Scientist: The target is a nucleoplasmin-like domain-containing protein from Nyssaceae: MVFWGMEVQPGELSVCPMIRRGAKIYITQATLGDGPTEEKCILLCAGGRLRTPPIFLCSLPAGRKDSCPLNLEIDDEVIFSVAGERSIHISGFVRE

The starting design is an 85-residue minibinder: NNPEEAGLNPLERTDLRMEMTRSSIRLLKEQIAIHKGFRKEVAKTGDVSGEEIRIRDEVARAARKALKKNKARFRRLRRRFRRLQ

This is the structural model for those sequences.
Amino acid sequence: MVFWGMEVQPGELSVCPMIRRGAKIYITQATLGDGPTEEKCILLCAGGRLRTPPIFLCSLPAGRKDSCPLNLEIDDEVIFSVAGERSIHISGFVRE
Amino acid sequence: NNPEEAGLNPLERTDLRMEMTRSSIRLLKEQIAIHKGFRKEVAKTGDVSGEEIRIRDEVARAARKALKKNKARFRRLRRRFRRLQ
């Protein structure tokens, strides 16, 4: 079991790498990155298997709710995006 | 820091990174197409808030930006791969 995390920048779409060797990524938290308070930041997620628009995972109104628990199990390529002005750190662990 | 790269020589590592980049390009193109479909449905029904439209448009712009970056990355990896052969 190994710590895993990535920072998702606003205005950028981050592709979480594909893991195919029986490994899974467990994402347990999203945390608002540093920056000035402007408006809420929204974390969105889309998977390669599902042909749906991105799903709203959580809303982080800066200064009121700076983190949110998640319970995501990822075994395929996934896209993360942030709508807003600050980054969001997503973290968890990898288990094989 | 990709565990799938463990034990790979430079040629094999570059090949794996090209495969991953090609997969990301495919996924990003799909998301752009999905967004175009979303806007088409919004035009038909108008049954979506302006806030949701703005958010999804922002994500689609990010997807197009990421697509350009990944295409550039693929070209660089392909050049490196050819040099390593």

Where does it sit?

Colleague: Two binder helices lie across the target's strands and loops. Helix 1 meets target Glu77, Ile79 and Arg51 through Pro53; helix 2 meets target Leu13, Leu44, Pro54 and Phe56. All structures and binding effects here come from computation, not measurement.

Scientist: The first step is p.Glu51Gln + p.Glu58Tyr, in helix 2. Glu51 forms a salt bridge with target Lys40; Glu58 touches target Ala83 and hydrogen-bonds to Gly84's backbone. Is that bad news for binding?

Colleague: Yes, predicted binding suffers badly, so the starting design remains the parent sequence. No reliable pose emerges, and the two swaps' effects can't be separated.

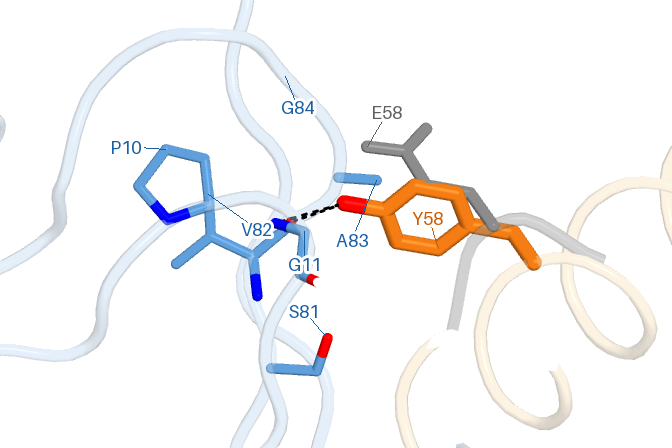
Binder p.Glu58Tyr, with the old side chain gray, the new one orange, and target residues including Ala83 and Gly84 blue. Only one of the repeated predictions is pictured each time, with dashes for its possible hydrogen bonds; only those that persist from model to model count as bonds in the text.

Scientist: In helix 1, Ser24 hydrogen-bonds to target Glu77, while Phe38 has no lasting contact. What is the expected effect of p.Ser24Thr + p.Phe38Trp?

Colleague: It's expected to enhance binding, and both swaps enter the parent sequence. Thr24 keeps the bond and adds target Val15, Trp38 rests on target Pro53, and binder Gln31 gains target Ala46. The extra methyl and broader ring probably bury more surface, though neither is tested alone.

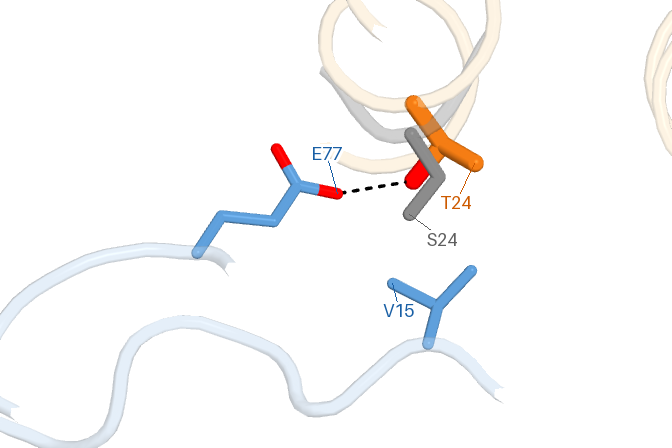
Binder p.Ser24Thr beside target Val15 and Glu77.

Scientist: In helix 2, Arg56 touches target Phe56 and hydrogen-bonds to Pro54's backbone; Ala63 touches target Leu13. True or false: p.Arg56Gln + p.Ala63Leu weakens binding.

Colleague: False; it's predicted to bind about as well, and the parent sequence stays. Gln56 keeps the backbone bond and Leu63 the Leu13 contact. Binder Glu52 takes over against target Phe56, perhaps offsetting lost contacts.

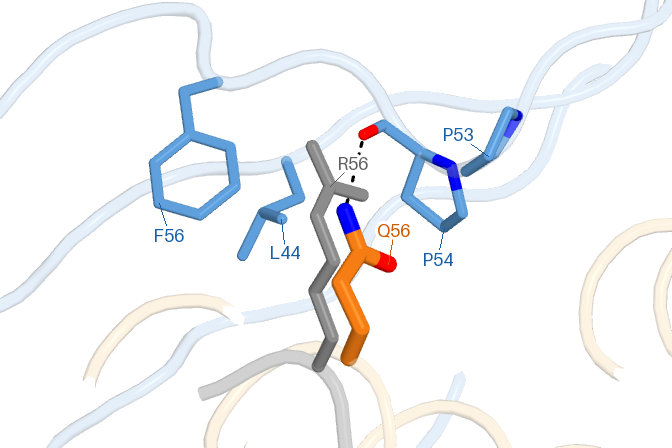
Binder p.Arg56Gln near target Pro53, Pro54 and Phe56.

Scientist: Binder Gln31 touches target Ala46 and Ile79, Gly37 has no regular partner, and Ala62 touches target Glu12 and Leu13. Would p.Gln31His + p.Gly37Ala + p.Ala62Leu lose grip?

Colleague: No, its modelled grip tightens, and all three carry forward. His31 meets target Pro54 and Ile79, while Leu62 adds target Gly11. Ala37 still lacks a partner but may steady helix 1. Fuller loop coverage could also help, but no single swap can take the credit.

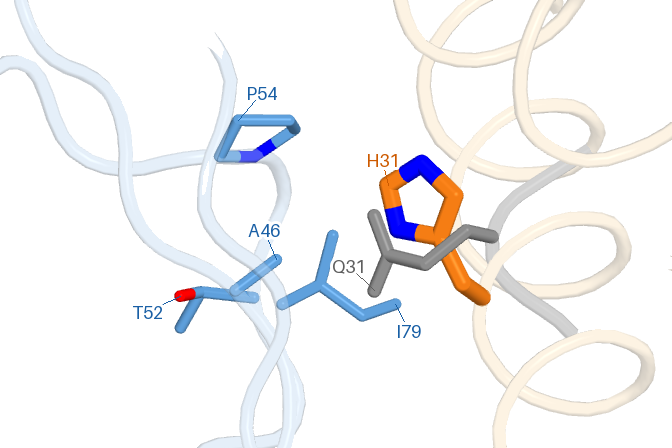
Binder p.Gln31His among target Ala46, Pro54 and Ile79.

Scientist: Binder Arg56 now lies against target Pro53, Pro54 and Phe56, keeping its backbone bond. Does p.Arg56Pro reduce the hold?

Colleague: Yes, the predicted hold is reduced. Pro56 touches only Pro54, without the bond, and binder Glu30 loses its salt bridge to target Arg51. Proline cannot donate a hydrogen bond and may also distort helix 2.

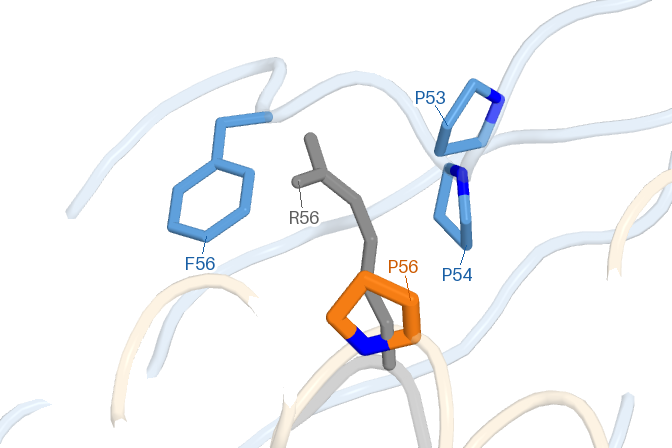
Binder p.Arg56Pro beside target Pro53, Pro54 and Phe56.

Scientist: Judge p.Glu4Gln + p.Glu51Thr + p.Arg56Glu. Glu4, in a binder loop, touches target Arg20; Glu51 now only grazes target Lys40 and Ile42; Arg56 holds the target's proline loop and Phe56. Does binding drop?

Colleague: Yes, computed binding drops steeply. Gln4 adds a bond to target Met18's backbone, but Thr51 has no stable contact and Glu56 merely touches Pro54. A carboxylate can't donate to a backbone carbonyl, which may explain part of the loss.

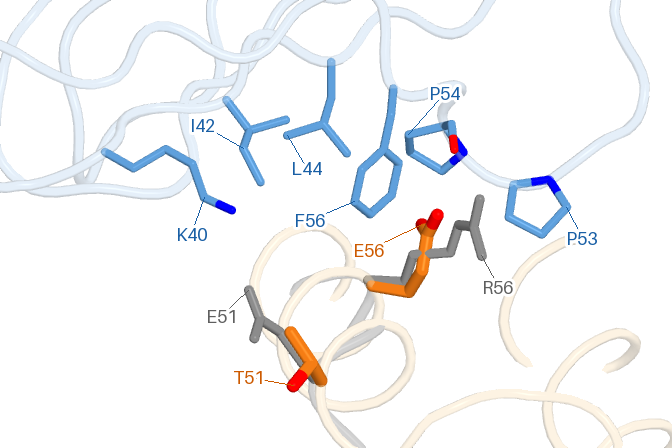
Binder p.Arg56Glu + p.Glu51Thr near target Lys40, Ile42, Pro54 and Phe56.

Scientist: Binder Leu62 covers the target loop of Gly11, Glu12 and Leu13. Is p.Leu62Phe bad news?

Colleague: Yes, predicted binding suffers greatly. Phe62 loses Leu13, and binder Arg56 and Val59 lose packing against the target's proline loop. The rigid ring probably fits poorly and shifts helix 2.

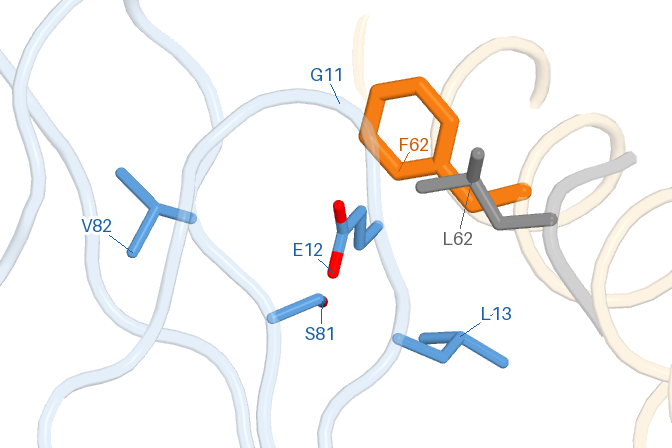
Binder p.Leu62Phe beside target Gly11, Glu12 and Leu13.

Scientist: In helix 1, Ser23 and Thr24 hydrogen-bond to target Glu77, Thr24 touches target Val15, and Glu30 pairs with target Arg51. What should I expect from p.Ser23His + p.Thr24Ser + p.Glu30Gln?

Colleague: It's expected to diminish binding sharply. His23 trades Glu77 for target Met18, Ser24 keeps only its bond, and Gln30 touches Arg51 without a salt bridge. Losing two polar anchors together is the likely cost.

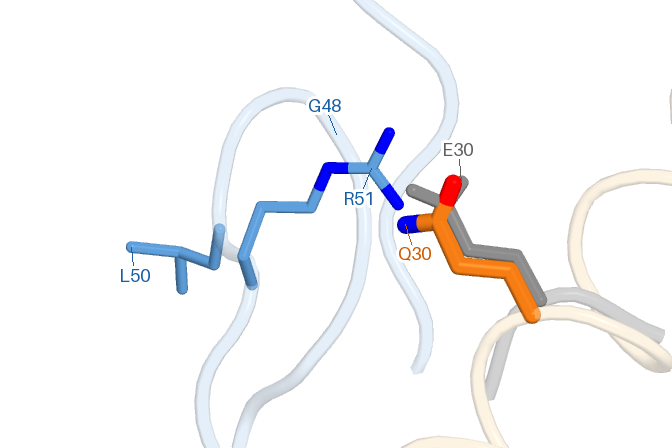
Binder p.Glu30Gln near target Gly48, Leu50 and Arg51.

Scientist: Binder Leu27 lies on target Glu77, Val78 and Ile79, Glu30 pairs with target Arg51, and Val59 touches target Pro54. True or false: p.Leu27Glu + p.Glu30Met + p.Val59Ile binds less well than the parent sequence.

Colleague: True, as predicted here. Ile59 adds target Leu44 and Ser81, but Met30 cannot form the salt bridge. Glu27 bonds to target Gly48's backbone while leaving Val78 and Ile79. Its negative charge probably sits poorly beside Glu77.

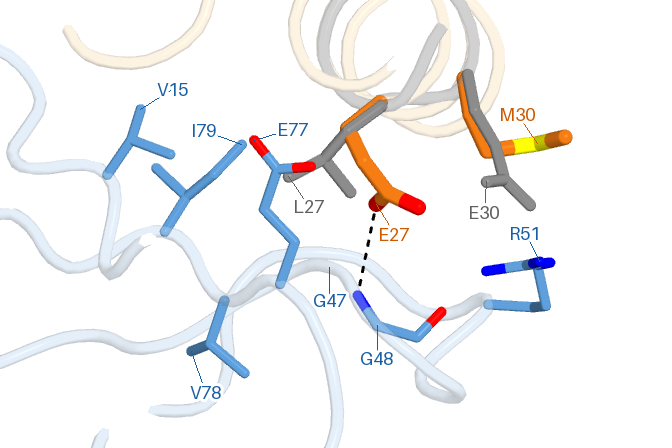
Binder p.Leu27Glu + p.Glu30Met among target Gly48, Arg51, Glu77 and Ile79.

Scientist: Binder Glu30 has that salt bridge, Trp38 rests on target Pro53, and Ala63 brushes target Leu13. Would p.Glu30Tyr + p.Trp38Val + p.Ala63Ile lose grip?

Colleague: Yes, its computed grip loosens drastically. Removing both the charge and the broad tryptophan ring may matter, but the placement is too uncertain for contacts to explain it.

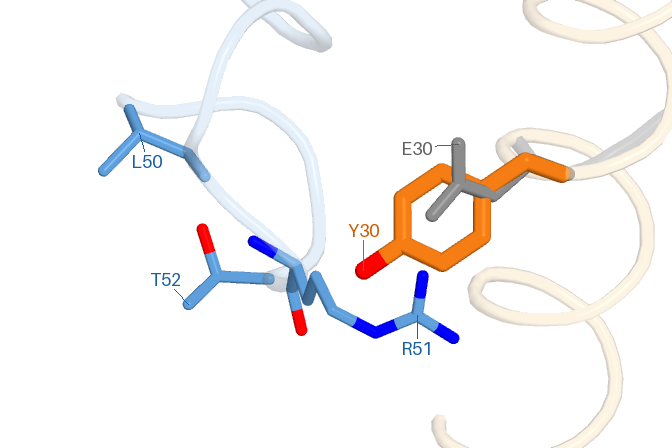
Binder p.Glu30Tyr, overlaid on the parent sequence's pose, near target Leu50, Arg51 and Thr52.

Scientist: Pro3, in a binder loop, makes no persistent contact. Does p.Pro3Ala reduce the hold?

Colleague: No, the predicted hold is essentially unaffected, and the swap isn't kept. Ala3 finds no partner either, so this position probably contributes little.

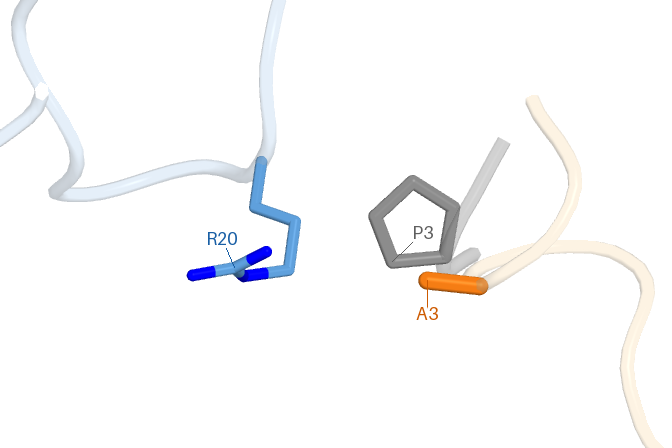
Binder p.Pro3Ala with target Arg20.

Scientist: Judge p.Thr24Ser + p.His31Gln, which restores two starting residues. Thr24 contacts target Val15 and Glu77; His31 contacts target Pro54 and Ile79. Does binding drop?

Colleague: No, modelled binding holds about steady, and the parent sequence stands. Ser24 keeps the Glu77 bond, Gln31 meets target Ala46, and binder Glu4 bonds to target Arg20's backbone. Neither Thr24's methyl nor His31's ring seems essential.

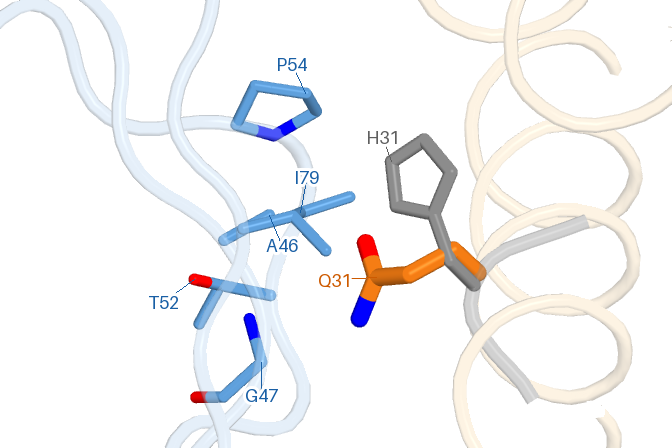
Binder p.His31Gln among target Ala46, Pro54 and Ile79.

Scientist: Binder Glu51 only skims target Lys40 and Ile42. Taking a different set first, p.Glu4Asp + p.Leu28Glu + p.Arg56Pro: Glu4 touches target Arg20, Leu28 grazes target Leu13 and Ile79, and Arg56 grips the target's proline loop. Bad news?

Colleague: Yes, predicted binding suffers severely, with no dependable pose. Pro56 was already unfavorable alone, and a charge beside hydrophobic residues may compound it.

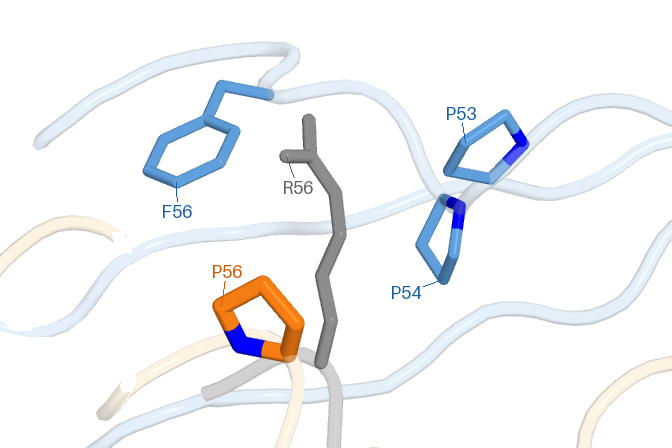
Binder p.Arg56Pro with target Pro53, Pro54 and Phe56.

Scientist: Back to binder Glu51 and its faint contact with target Lys40 and Ile42. What is expected of p.Glu51Gln alone?

Colleague: It's expected to have no real effect, and isn't carried forward. Gln51 makes no lasting contact, so the charge seems dispensable here. That casts suspicion on p.Glu58Tyr in the first step, although the parent sequence differed then.

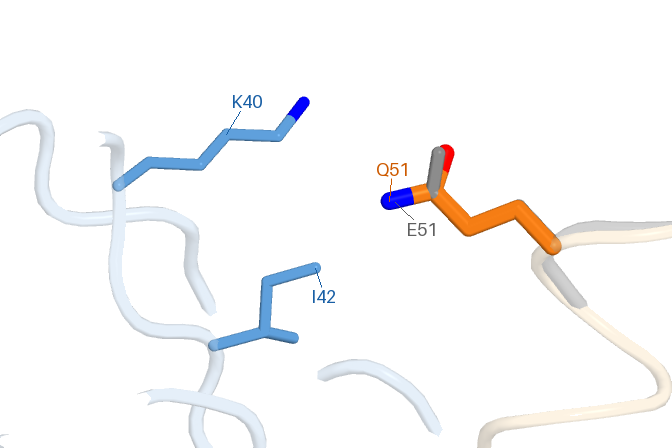
Binder p.Glu51Gln near target Lys40 and Ile42.

Scientist: Binder Arg56 spans target Pro53, Pro54 and Phe56, while Ala63 just reaches target Leu13. True or false: p.Arg56Gly + p.Ala63Val weakens binding.

Colleague: True, it's predicted to bind far less well. Val63 settles against Leu13, but Gly56 holds nothing, and helix 1 loses packing on target Arg51, Pro54 and Val78. Glycine likely removes an anchor and loosens helix 2.

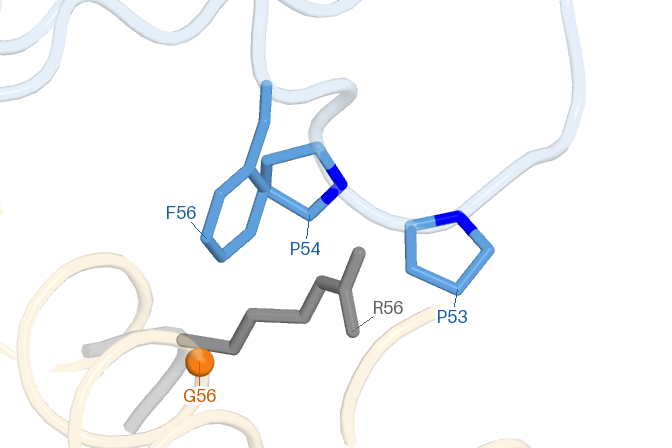
Binder p.Arg56Gly beside target Pro53, Pro54 and Phe56.

Scientist: Binder His31 sits against target Pro54 and Ile79. Would p.His31Ile lose grip?

Colleague: No, its predicted grip tightens, and Ile31 joins the parent sequence. It nestles against target Ala46 and Ile79, although binder Thr24 loses target Val15. A branched hydrocarbon probably suits this nonpolar strand patch better than polar histidine or glutamine.

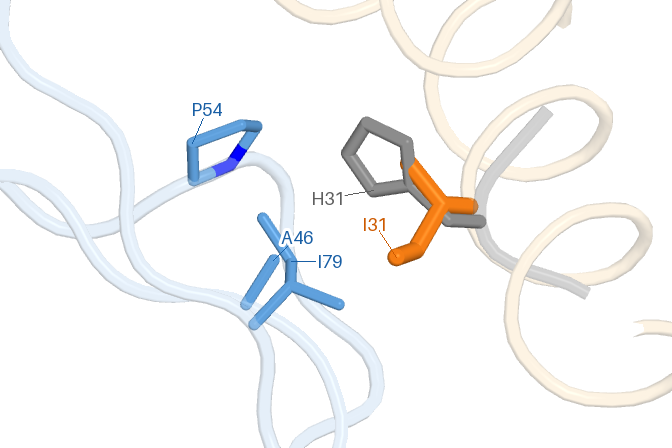
Binder p.His31Ile among target Ala46, Pro54 and Ile79.

Scientist: Binder Trp38 covers target Pro53, and Leu62 covers target Gly11 through Leu13. Does p.Trp38Tyr + p.Leu62Tyr reduce the hold?

Colleague: Yes, the computed hold is greatly reduced. Both tyrosines keep the same partners, so the contacts don't explain it. The earlier phenylalanine result suggests that a ring at binder position 62 contributes.

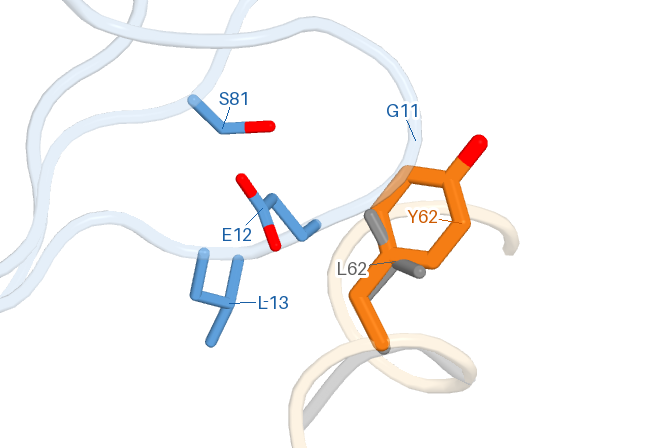
Binder p.Leu62Tyr beside target Gly11, Glu12 and Leu13.

Scientist: Judge p.Ile34Tyr + p.Val59Phe + p.Leu62Ile. Ile34 lies along target Arg51 through Pro53, Val59 on target Pro54, and Leu62 on target Gly11 through Leu13. Does binding drop?

Colleague: Yes, predicted binding drops. Ile62 keeps its partners and Phe59 adds target Leu13, Ala46 and Ser81, but Tyr34 leaves Arg51. Binder Glu30 loses its salt bridge, and Ile31 loses target Ile79. The bulkier residues may displace helix 1.

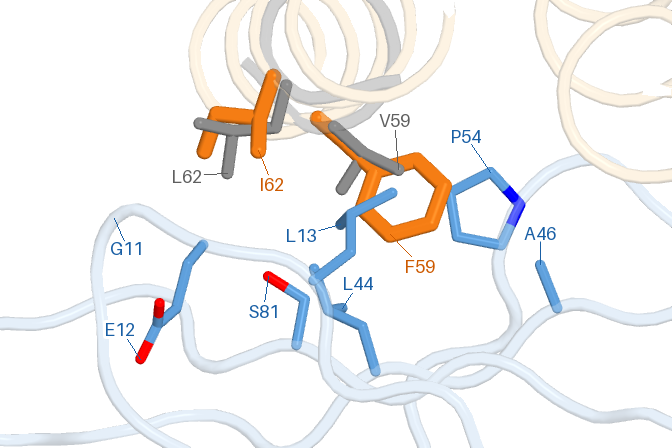
Binder p.Val59Phe + p.Leu62Ile among target Leu13, Ala46, Pro54 and Ser81.

Scientist: Binder Glu52 touches target Phe56, and Leu62 still covers target Gly11 through Leu13. Is p.Glu52Gln + p.Leu62Phe bad news?

Colleague: Yes, modelled binding suffers. Both positions retain their partners and binder Thr24 regains target Val15, so the contacts offer no explanation. Phe62 is the likelier cause, having been unfavorable alone.

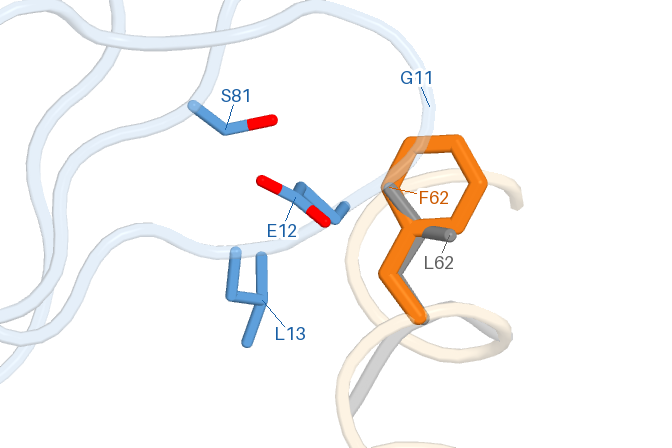
Binder p.Leu62Phe near target Gly11, Glu12, Leu13 and Ser81.

Scientist: Which design comes out best overall?

Colleague: The one carrying p.Ser24Thr + p.Gln31Ile + p.Gly37Ala + p.Phe38Trp + p.Ala62Leu. It's predicted to bind far better than the start, with a confidently modelled interface: NNPEEAGLNPLERTDLRMEMTRSTIRLLKEIIAIHKAWRKEVAKTGDVSGEEIRIRDEVARLARKALKKNKARFRRLRRRFRRLQ

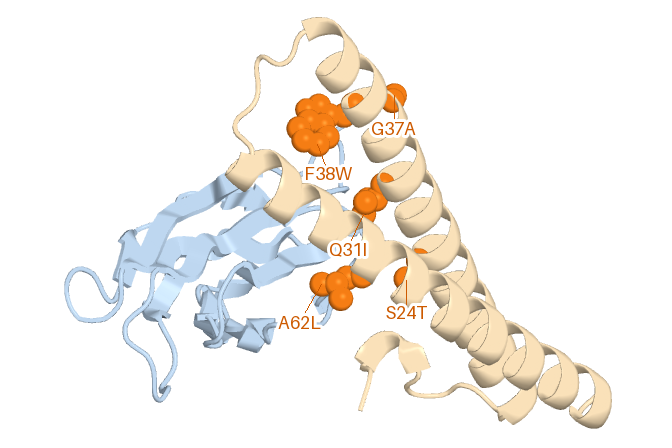
The final complex, with the target pale blue, the binder pale orange, and side chains that differ from the start as orange spheres.

Scientist: So what does this target want from a binder?

Colleague: On helix 1, the predictions favor aliphatic side chains: Leu27 and Ile31 around target Ile79, and Ile34 along target Arg51 through Pro53. Around them, they favor small hydroxyl residues at 23 and 24 for target Glu77, an acid at 30 for target Arg51, and tryptophan at 38 over target Pro53. Of these, only Ile31 is isolated by a single swap.

On helix 2, they favor a long hydrogen-bond donor at 56, arginine or perhaps glutamine, for target Pro54's backbone, and leucine at 62 against target Gly11 through Leu13. Binder Ile55, never varied, covers target Leu44 and Phe56, while binder positions 3 and 51 seem tolerant.

They disfavor aromatic rings at 62; proline, glycine or glutamate at 56; and acids at 27 or 28, though much of that evidence comes from combined swaps. Extra contacts don't appear to pay when they cost the backbone bond or the salt bridge to target Arg51.